Scientist: The target is Arabidopsis thaliana 26S proteasome non-ATPase regulatory subunit 3 homolog A (RPN3A): CRYLFYLGKIRTIQLEYTDAKESLLQAARKAPIAALGFRIQCNKWAILVRLLLGEIPERSIFTQKGMEKALRPYFELTNAVRIGDLELFRTVQEKFLDTFAQDRTHNLIVRLRHNVIRTGLRNISISYSRISLPDVAKKLRLNSENPVADAESIVAKAIRDGAIDATIDHKNGCMVSKETGD

The starting antibody Fv, with heavy (H:) and light (L:) chains each numbered sequentially, is: VH: EVQLVESGGGLVQPGGSLRLSCAASGFTFSDYWMNWVRQAPGKGLEWVSYISGSGDSTYYADSVKGRFTISRDNSKNTLYLQMNSLRAEDTAVYYCAKGDYSWDYAFDIWGQGTMVTVSS VL: DIQMTQSPSSLSASVGDRVTITCRASQSISDYLNWYQQKPGKAPKLLIYAASSLQSGVPSRFSGSGSGTDFTLTISSLQPEDFATYYCQQSYDFPTFGQGTRLEIK

Folding the sequences together gives this model.
Amino acid sequence: CRYLFYLGKIRTIQLEYTDAKESLLQAARKAPIAALGFRIQCNKWAILVRLLLGEIPERSIFTQKGMEKALRPYFELTNAVRIGDLELFRTVQEKFLDTFAQDRTHNLIVRLRHNVIRTGLRNISISYSRISLPDVAKKLRLNSENPVADAESIVAKAIRDGAIDATIDHKNGCMVSKETGD
Amino acid sequence: EVQLVESGGGLVQPGGSLRLSCAASGFTFSDYWMNWVRQAPGKGLEWVSYISGSGDSTYYADSVKGRFTISRDNSKNTLYLQMNSLRAEDTAVYYCAKGDYSWDYAFDIWGQGTMVTVSS
Amino acid sequence: DIQMTQSPSSLSASVGDRVTITCRASQSISDYLNWYQQKPGKAPKLLIYAASSLQSGVPSRFSGSGSGTDFTLTISSLQPEDFATYYCQQSYDFPTFGQGTRLEIK
Repeated sequence: CRYLFYLGKIRTIQLEYTDAKESLLQAARKAPIAALGFRIQCNKWAILVRLLLGEIPERSIFTQKGMEKALRPYFELTNAVRIGDLELFRTVQEKFLDTFAQDRTHNLIVRLRHNVIRTGLRNISISYSRISLPDVAKKLRLNSENPVADAESIVAKAIRDGAIDATIDHKNGCMVSKETGD
Repeated sequence: EVQLVESGGGLVQPGGSLRLSCAASGFTFSDYWMNWVRQAPGKGLEWVSYISGSGDSTYYADSVKGRFTISRDNSKNTLYLQMNSLRAEDTAVYYCAKGDYSWDYAFDIWGQGTMVTVSS
Repeated sequence: DIQMTQSPSSLSASVGDRVTITCRASQSISDYLNWYQQKPGKAPKLLIYAASSLQSGVPSRFSGSGSGTDFTLTISSLQPEDFATYYCQQSYDFPTFGQGTRLEIK
């Protein structure tokens, strides 16, 4: 069990998330019931890796007997990713800073930012056929020194990655979506 | 011990406005996202809106978007719903609700509701 | 939006009966499915969360099952206090409720 856990962590660091997921889930399944602390760690890392893969873990993972309190930071993290709300994501990171530092997951959790943004941007693209990049930056709650430039970069990356079906109207500084339901 | 109490319902004409309140007690209000859920007479449940613990994030059902505004005052442990441009189809009992965790749609605590009637 | 469809819309049953109510989601919601009981003039009461987890204080005769798109609430031996309307609700995305199932005395 510990071998599978450490292998999963190594593969996570190497950005081999699919292999990491398999090792971590297997470690969690094979861990003795009495090894609660180890099982909690396996679940924390498996949750994180699944989020990095773009998956949303089952709600019941967070309510496993004896684990609910320990997994709550990762449940709130999952919810921020699911909603696509950067302010919520930042708030969760601040709220549980000590926990994520202790778990050594902080740097990997920072990588989830693009998953949060992708979900948030998809929600915008469904809601608006055309929206200005300043308004995109405002709705995503970007807090950088140049939030409009960040919004343009984020939208361009999402288009390149196929996360949204849209174009950038550079002359007018707008995102033009082809995904609006109305 | 944990309590949500709605108030502010009443009779209003179409196009009118009402402001609902929900007084919270028995828990750390600012830690929890809060929700409004409504139920028309003899009908099912419809989620209306939620607001984050800080108040910075708000979301609305399509049926009320642009007409309703959710807000909160964490110093008073109070949730609000400002309802403008009311229509007959907004007639319902309005509940405030919270989940067991800070962001959770499994609503374990509900108020008893306040009735809003939109009629000429 | 994720549509939730309950079946049946109503049913009649006797005390002691085993009752099954189903709920179908328009897309996979994993196990993010909750069940509520509501009596006339009262607020809903959470019975089941995460598809199968029993809320504290809810009798063990209530159980939930399912994952993905198809979900079931079961009452193993109906009691007089169980006559109510039951709602499923998904919590995978912005919440939506089923239309309700009214359980009446036969």

Colleague: All structures and binding changes here are computed rather than measured, reflecting how a structure prediction model scores each variant's interface.

Scientist: What happens in the first trial, H:W103S with L:Y32M?

Colleague: H:Trp103, in CDR-H3, lies against target Asn79, Arg82, Ile83 and Leu88. L:Tyr32, in CDR-L1, contacts target Ile56, Glu58, Arg59 and Arg82 and hydrogen-bonds to the Pro57 backbone. The pair is predicted to be strongly deleterious, so the starting design remains the incumbent. No reliable pose emerges. Losing both aromatic rings probably removes too much packing, though their effects are not separated.

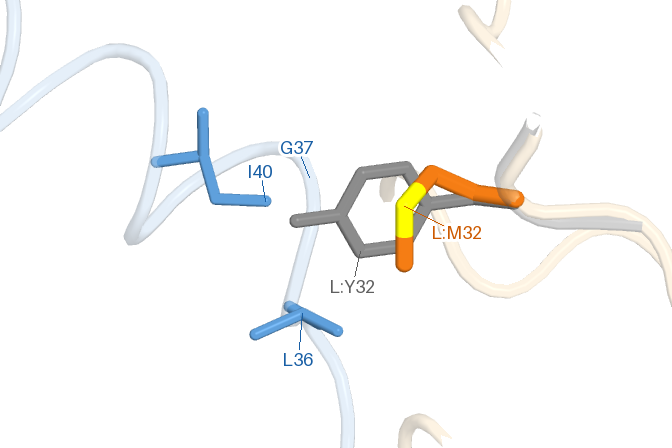
L:Y32M near target Leu36, Gly37 and Ile40, with the old binder overlaid on the new pose (old side chain gray, new orange, target blue). Throughout, dashed lines are the polar contacts of just the one model drawn; the text goes by what most predictions agree on, which may be fewer bonds.

Scientist: And H:D100Y?

Colleague: H:Asp100, in CDR-H3, sits near the like-charged target Glu68. The variant is far inferior by the score and is dropped. Its placement is uncertain, but tyrosine's bulk may disturb the loop, outweighing any relief of repulsion.

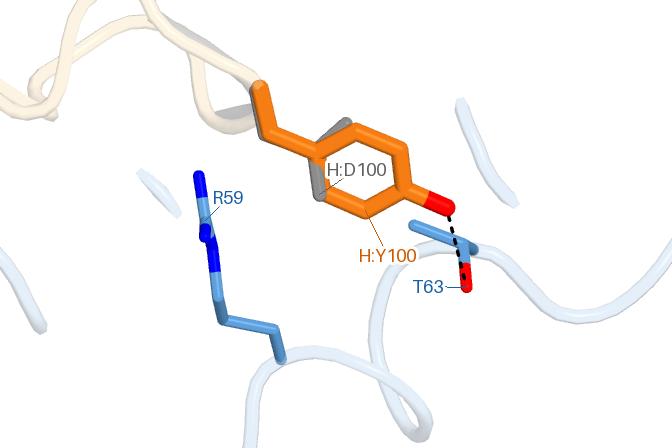
H:D100Y near target Arg59 and Thr63, with the old binder overlaid on the new pose.

Scientist: What about H:Y50T with L:P95L?

Colleague: H:Tyr50, in CDR-H2, grazes target Ile83, while L:Pro95, in CDR-L3, has no consistent contact. The modelled interface improves, making this the incumbent. Neither new residue holds onto the target, but L:Phe94 replaces H:Trp33 against target Ile83. The benefit may come from indirect repacking, and neither mutation can take sole credit.

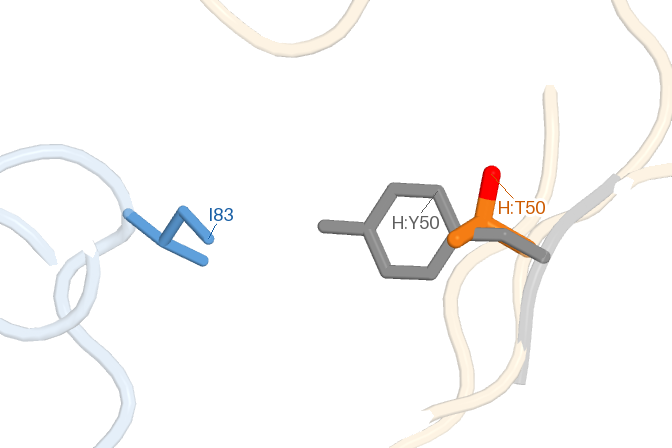
H:Y50T beside target Ile83.

Scientist: How does H:Y59H fare on that background?

Colleague: H:Tyr59, in CDR-H2, hydrogen-bonds to target Asp85. The mutation is predicted to be neutral and is not kept. Histidine preserves the bond and rests against Asp85, while H:Ser102 gains a hydrogen bond to target Arg72. Either polar ring apparently suits the aspartate.

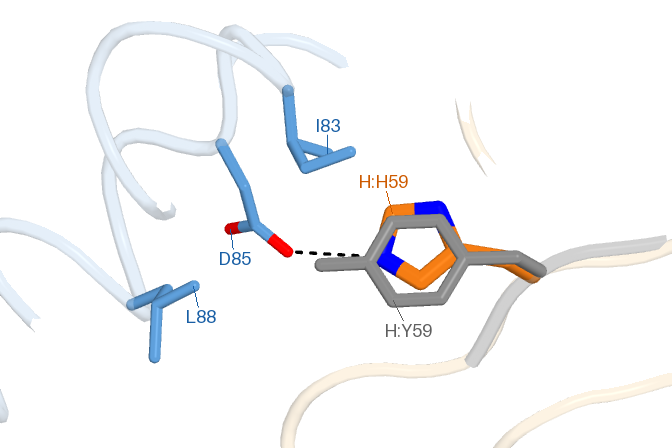
H:Y59H with target Ile83, Asp85 and Leu88.

Scientist: What does L:D93Y do?

Colleague: L:Asp93, in CDR-L3, only brushes target Asn123. This variant is predicted to bind far more tightly and becomes the incumbent. The tyrosine settles against target Ile83 and Asn123. Its ring probably covers nonpolar surface that a short, charged aspartate suits poorly.

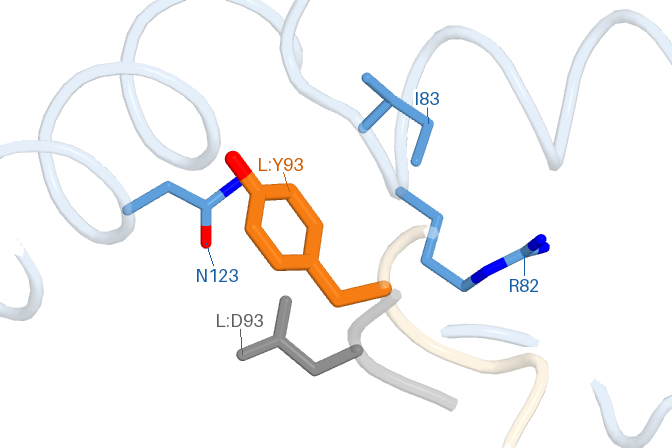
L:D93Y with target Arg82, Ile83 and Asn123.

Scientist: And H:K65E together with H:S102P?

Colleague: Framework residue H:Lys65 has no stable target partner, and H:Ser102, in CDR-H3, hydrogen-bonds to target Glu76. Predicted binding hardly changes, so the incumbent stays. The glutamate skims target Lys139 and the proline meets Arg72, while H:Trp103 loses its packing against target Ile83 and Leu88. Gains and losses may cancel.

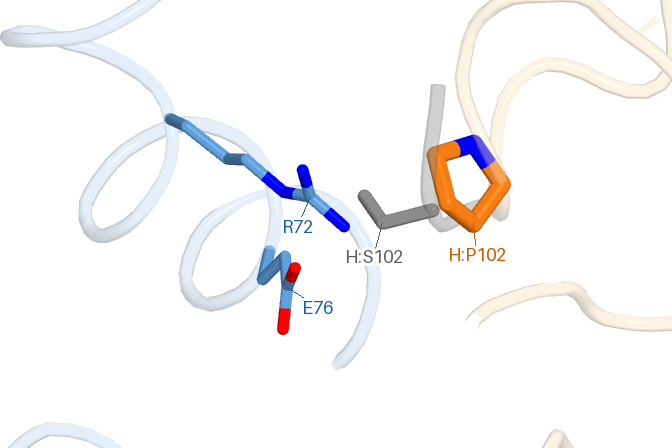
H:S102P with target Arg72 and Glu76.

Scientist: What if H:K65E comes with H:Y105F?

Colleague: Neither H:Lys65 nor H:Tyr105, in CDR-H3, engages the target consistently. The pair is level with the incumbent by the score and is set aside. The replacements find no lasting partners either. Elsewhere, H:Asp100 forms a salt bridge with target Arg72 and H:Thr58 a backbone hydrogen bond with target Arg141, perhaps offset by H:Ser102 releasing target Glu76.

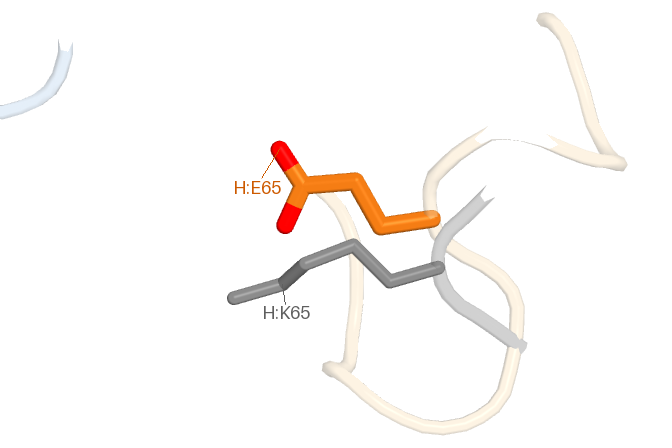
H:K65E, with no target residue near enough to show.

Scientist: How about H:Y105F with the reversion L:L95P?

Colleague: H:Tyr105 and L:Leu95 both lack persistent target contacts. The combination is predicted to be neutral, leaving the incumbent in place. Phenylalanine and proline make none either, though contacts shift elsewhere. This hints that the leucine contributes little to the earlier gain.

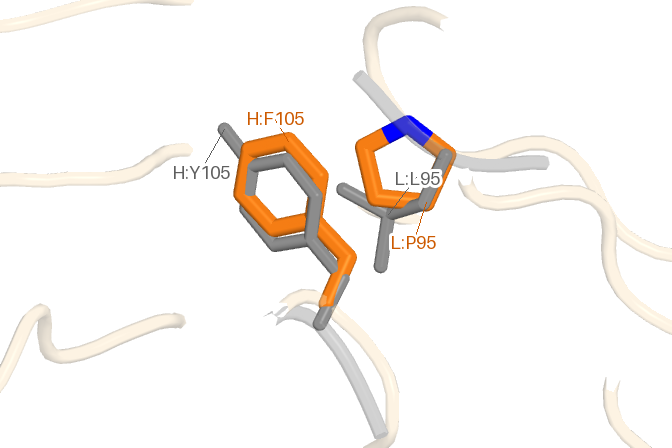
H:Y105F and L:L95P, with no target residue within drawing range.

Scientist: And H:K65E with L:L95P?

Colleague: Again, neither H:Lys65 nor L:Leu95 has a regular target partner. The modelled interface improves slightly, and both mutations are carried forward. The proline stays unengaged, while H:Glu65 lightly touches target Lys139. H:Thr58 gains a backbone hydrogen bond with target Arg141, and H:Asp62 bonds to target Tyr128. Charge attraction may help, but both mutations also appear in neutral pairs, so the cause is unclear.

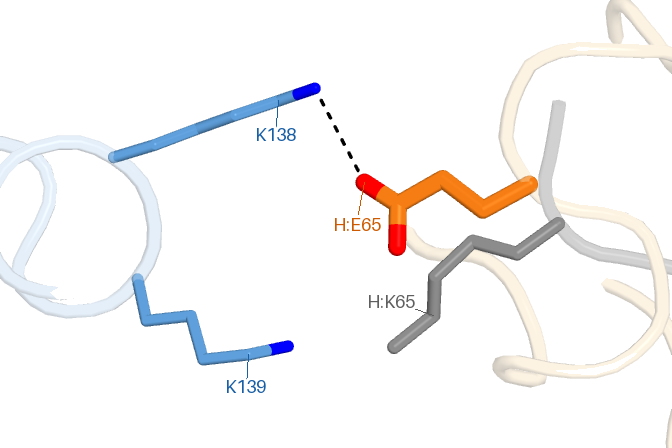
H:K65E with target Lys138 and Lys139.

Scientist: What comes of L:Y32N?

Colleague: L:Tyr32 still lies against target Ile56, Glu58, Arg59 and Arg82, bonding to the Pro57 backbone. The variant is predicted to bind slightly more weakly and is discarded. Asparagine scarcely reaches target Arg59, and L:Ser91 loses its backbone bond with target Arg82. New contacts, including a salt bridge from H:Asp100 to target Arg59, may cushion the loss. So mild a cost points toward H:W103S as the larger problem in the first trial, although methionine and asparagine could behave differently.

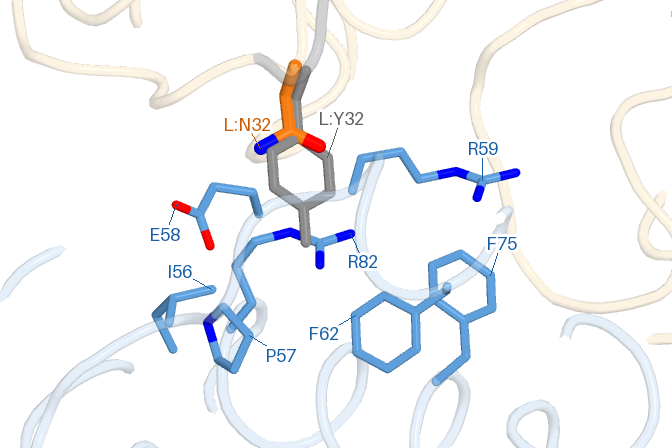
L:Y32N amid target Ile56, Pro57, Glu58, Arg59 and Arg82.

Scientist: What about H:S102E, H:D104S and H:Y105D together?

Colleague: Within CDR-H3, H:Ser102 bonds to target Glu76, H:Asp104 forms a salt bridge with target Arg59, and H:Tyr105 has no firm contact. The result is slightly inferior by the score, so the incumbent holds. H:Ser104 disengages, but H:Asp105 takes over the bridge. H:Glu102 contacts target Arg72 and pairs with Lys95, yet sits near the negative Glu76. That repulsion, or H:Trp103 losing its backbone bond with target Asn79, may explain the dip.

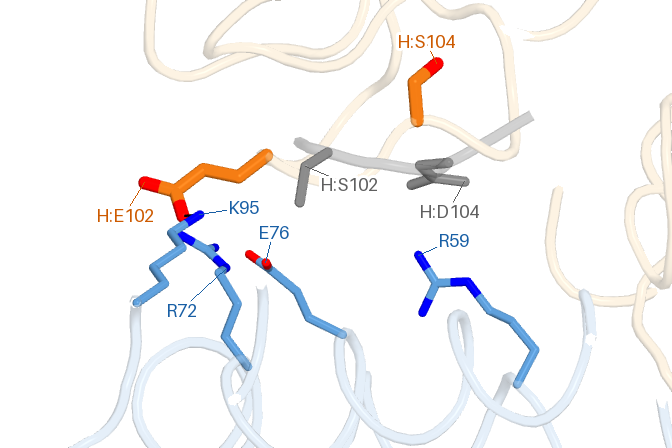
H:S102E and H:D104S with target Arg59, Arg72, Glu76 and Lys95.

Scientist: How does H:T58Y compare?

Colleague: H:Thr58, in CDR-H2, has that backbone bond with target Arg141. The modelled interface is about as good, and threonine stays. Tyrosine only grazes Arg141, and H:Asp62 lets go of target Tyr128, suggesting that these bonds count for little.

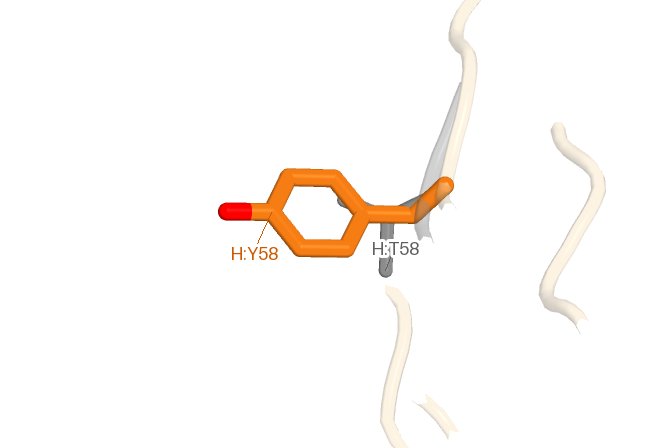
H:T58Y, with no target residue close enough to appear.

Scientist: And H:S102P with L:Y93E?

Colleague: H:Ser102 bonds to target Glu76, while L:Tyr93 covers target Ile83 and Asn123. The modelled interface deteriorates, and the pair is rejected. L:Glu93 makes only glancing contact with target Arg82 and Ile83. The proline meets target Glu76 and Leu88 and forms a backbone bond with Asn79, which H:Trp103 loses. Since this proline appears in an earlier neutral pair, trading the ring for a charge is the likelier cause.

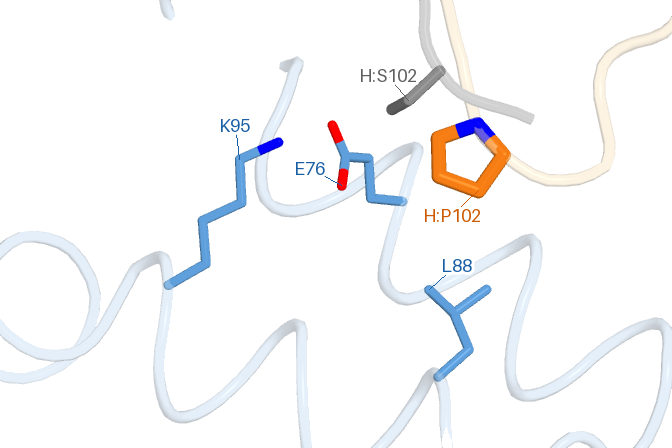
H:S102P with target Glu76, Leu88 and Lys95.

Scientist: What about H:S102P with L:S28D?

Colleague: H:Ser102 has its bond to target Glu76, and L:Ser28, in CDR-L1, has no sustained contact. This pair is predicted to be neutral and is not adopted. The aspartate finds no partner, while the proline rests on target Glu76 and makes a backbone bond with Asn79. Proline again seems tolerated, further implicating L:Y93E in the previous trial.

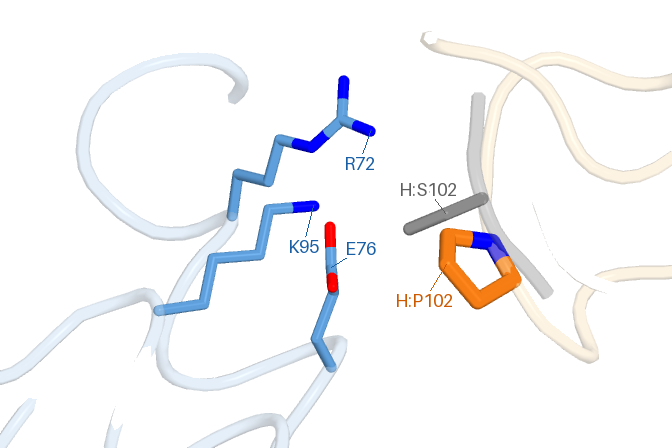
H:S102P with target Arg72, Glu76 and Lys95.

Scientist: Which design is best overall?

Colleague: The incumbent carrying H:Y50T, H:K65E and L:D93Y, with L:Pro95 restored. Its interface is confidently modelled, and it is predicted to bind far more tightly than the start: VH: EVQLVESGGGLVQPGGSLRLSCAASGFTFSDYWMNWVRQAPGKGLEWVSTISGSGDSTYYADSVEGRFTISRDNSKNTLYLQMNSLRAEDTAVYYCAKGDYSWDYAFDIWGQGTMVTVSS VL: DIQMTQSPSSLSASVGDRVTITCRASQSISDYLNWYQQKPGKAPKLLIYAASSLQSGVPSRFSGSGSGTDFTLTISSLQPEDFATYYCQQSYYFPTFGQGTRLEIK

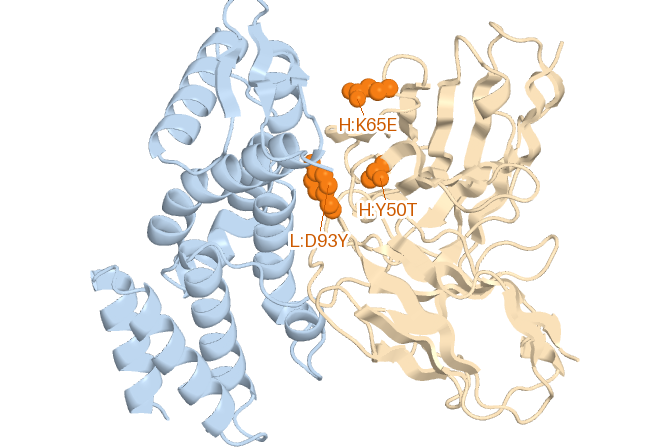
The final complex, with the target pale blue, the binder pale orange and side chains that differ from the start as orange spheres.

Scientist: So what does this target want from a binder?

Colleague: The predictions favor aromatic packing around target Ile83, most clearly from L:Tyr93, alongside L:Phe94 and H:Trp103. A small residue at H:50 may assist, though that mutation is never isolated. L:Tyr32 and L:Tyr92 cover target Ile56 and Arg82, and H:Tyr101 lies along target Glu68, Arg72 and Phe75.

Among polar contacts, the favored models keep a CDR-H3 acid beside target Arg59, L:Asp31 bonded to target Ser60, and a hydrogen-bonding ring at H:59 for target Asp85. H:102 appears to accept serine or proline. The predictions argue against an acid at L:93, tyrosine at H:100, and removing the rings of H:Trp103 and L:Tyr32 together.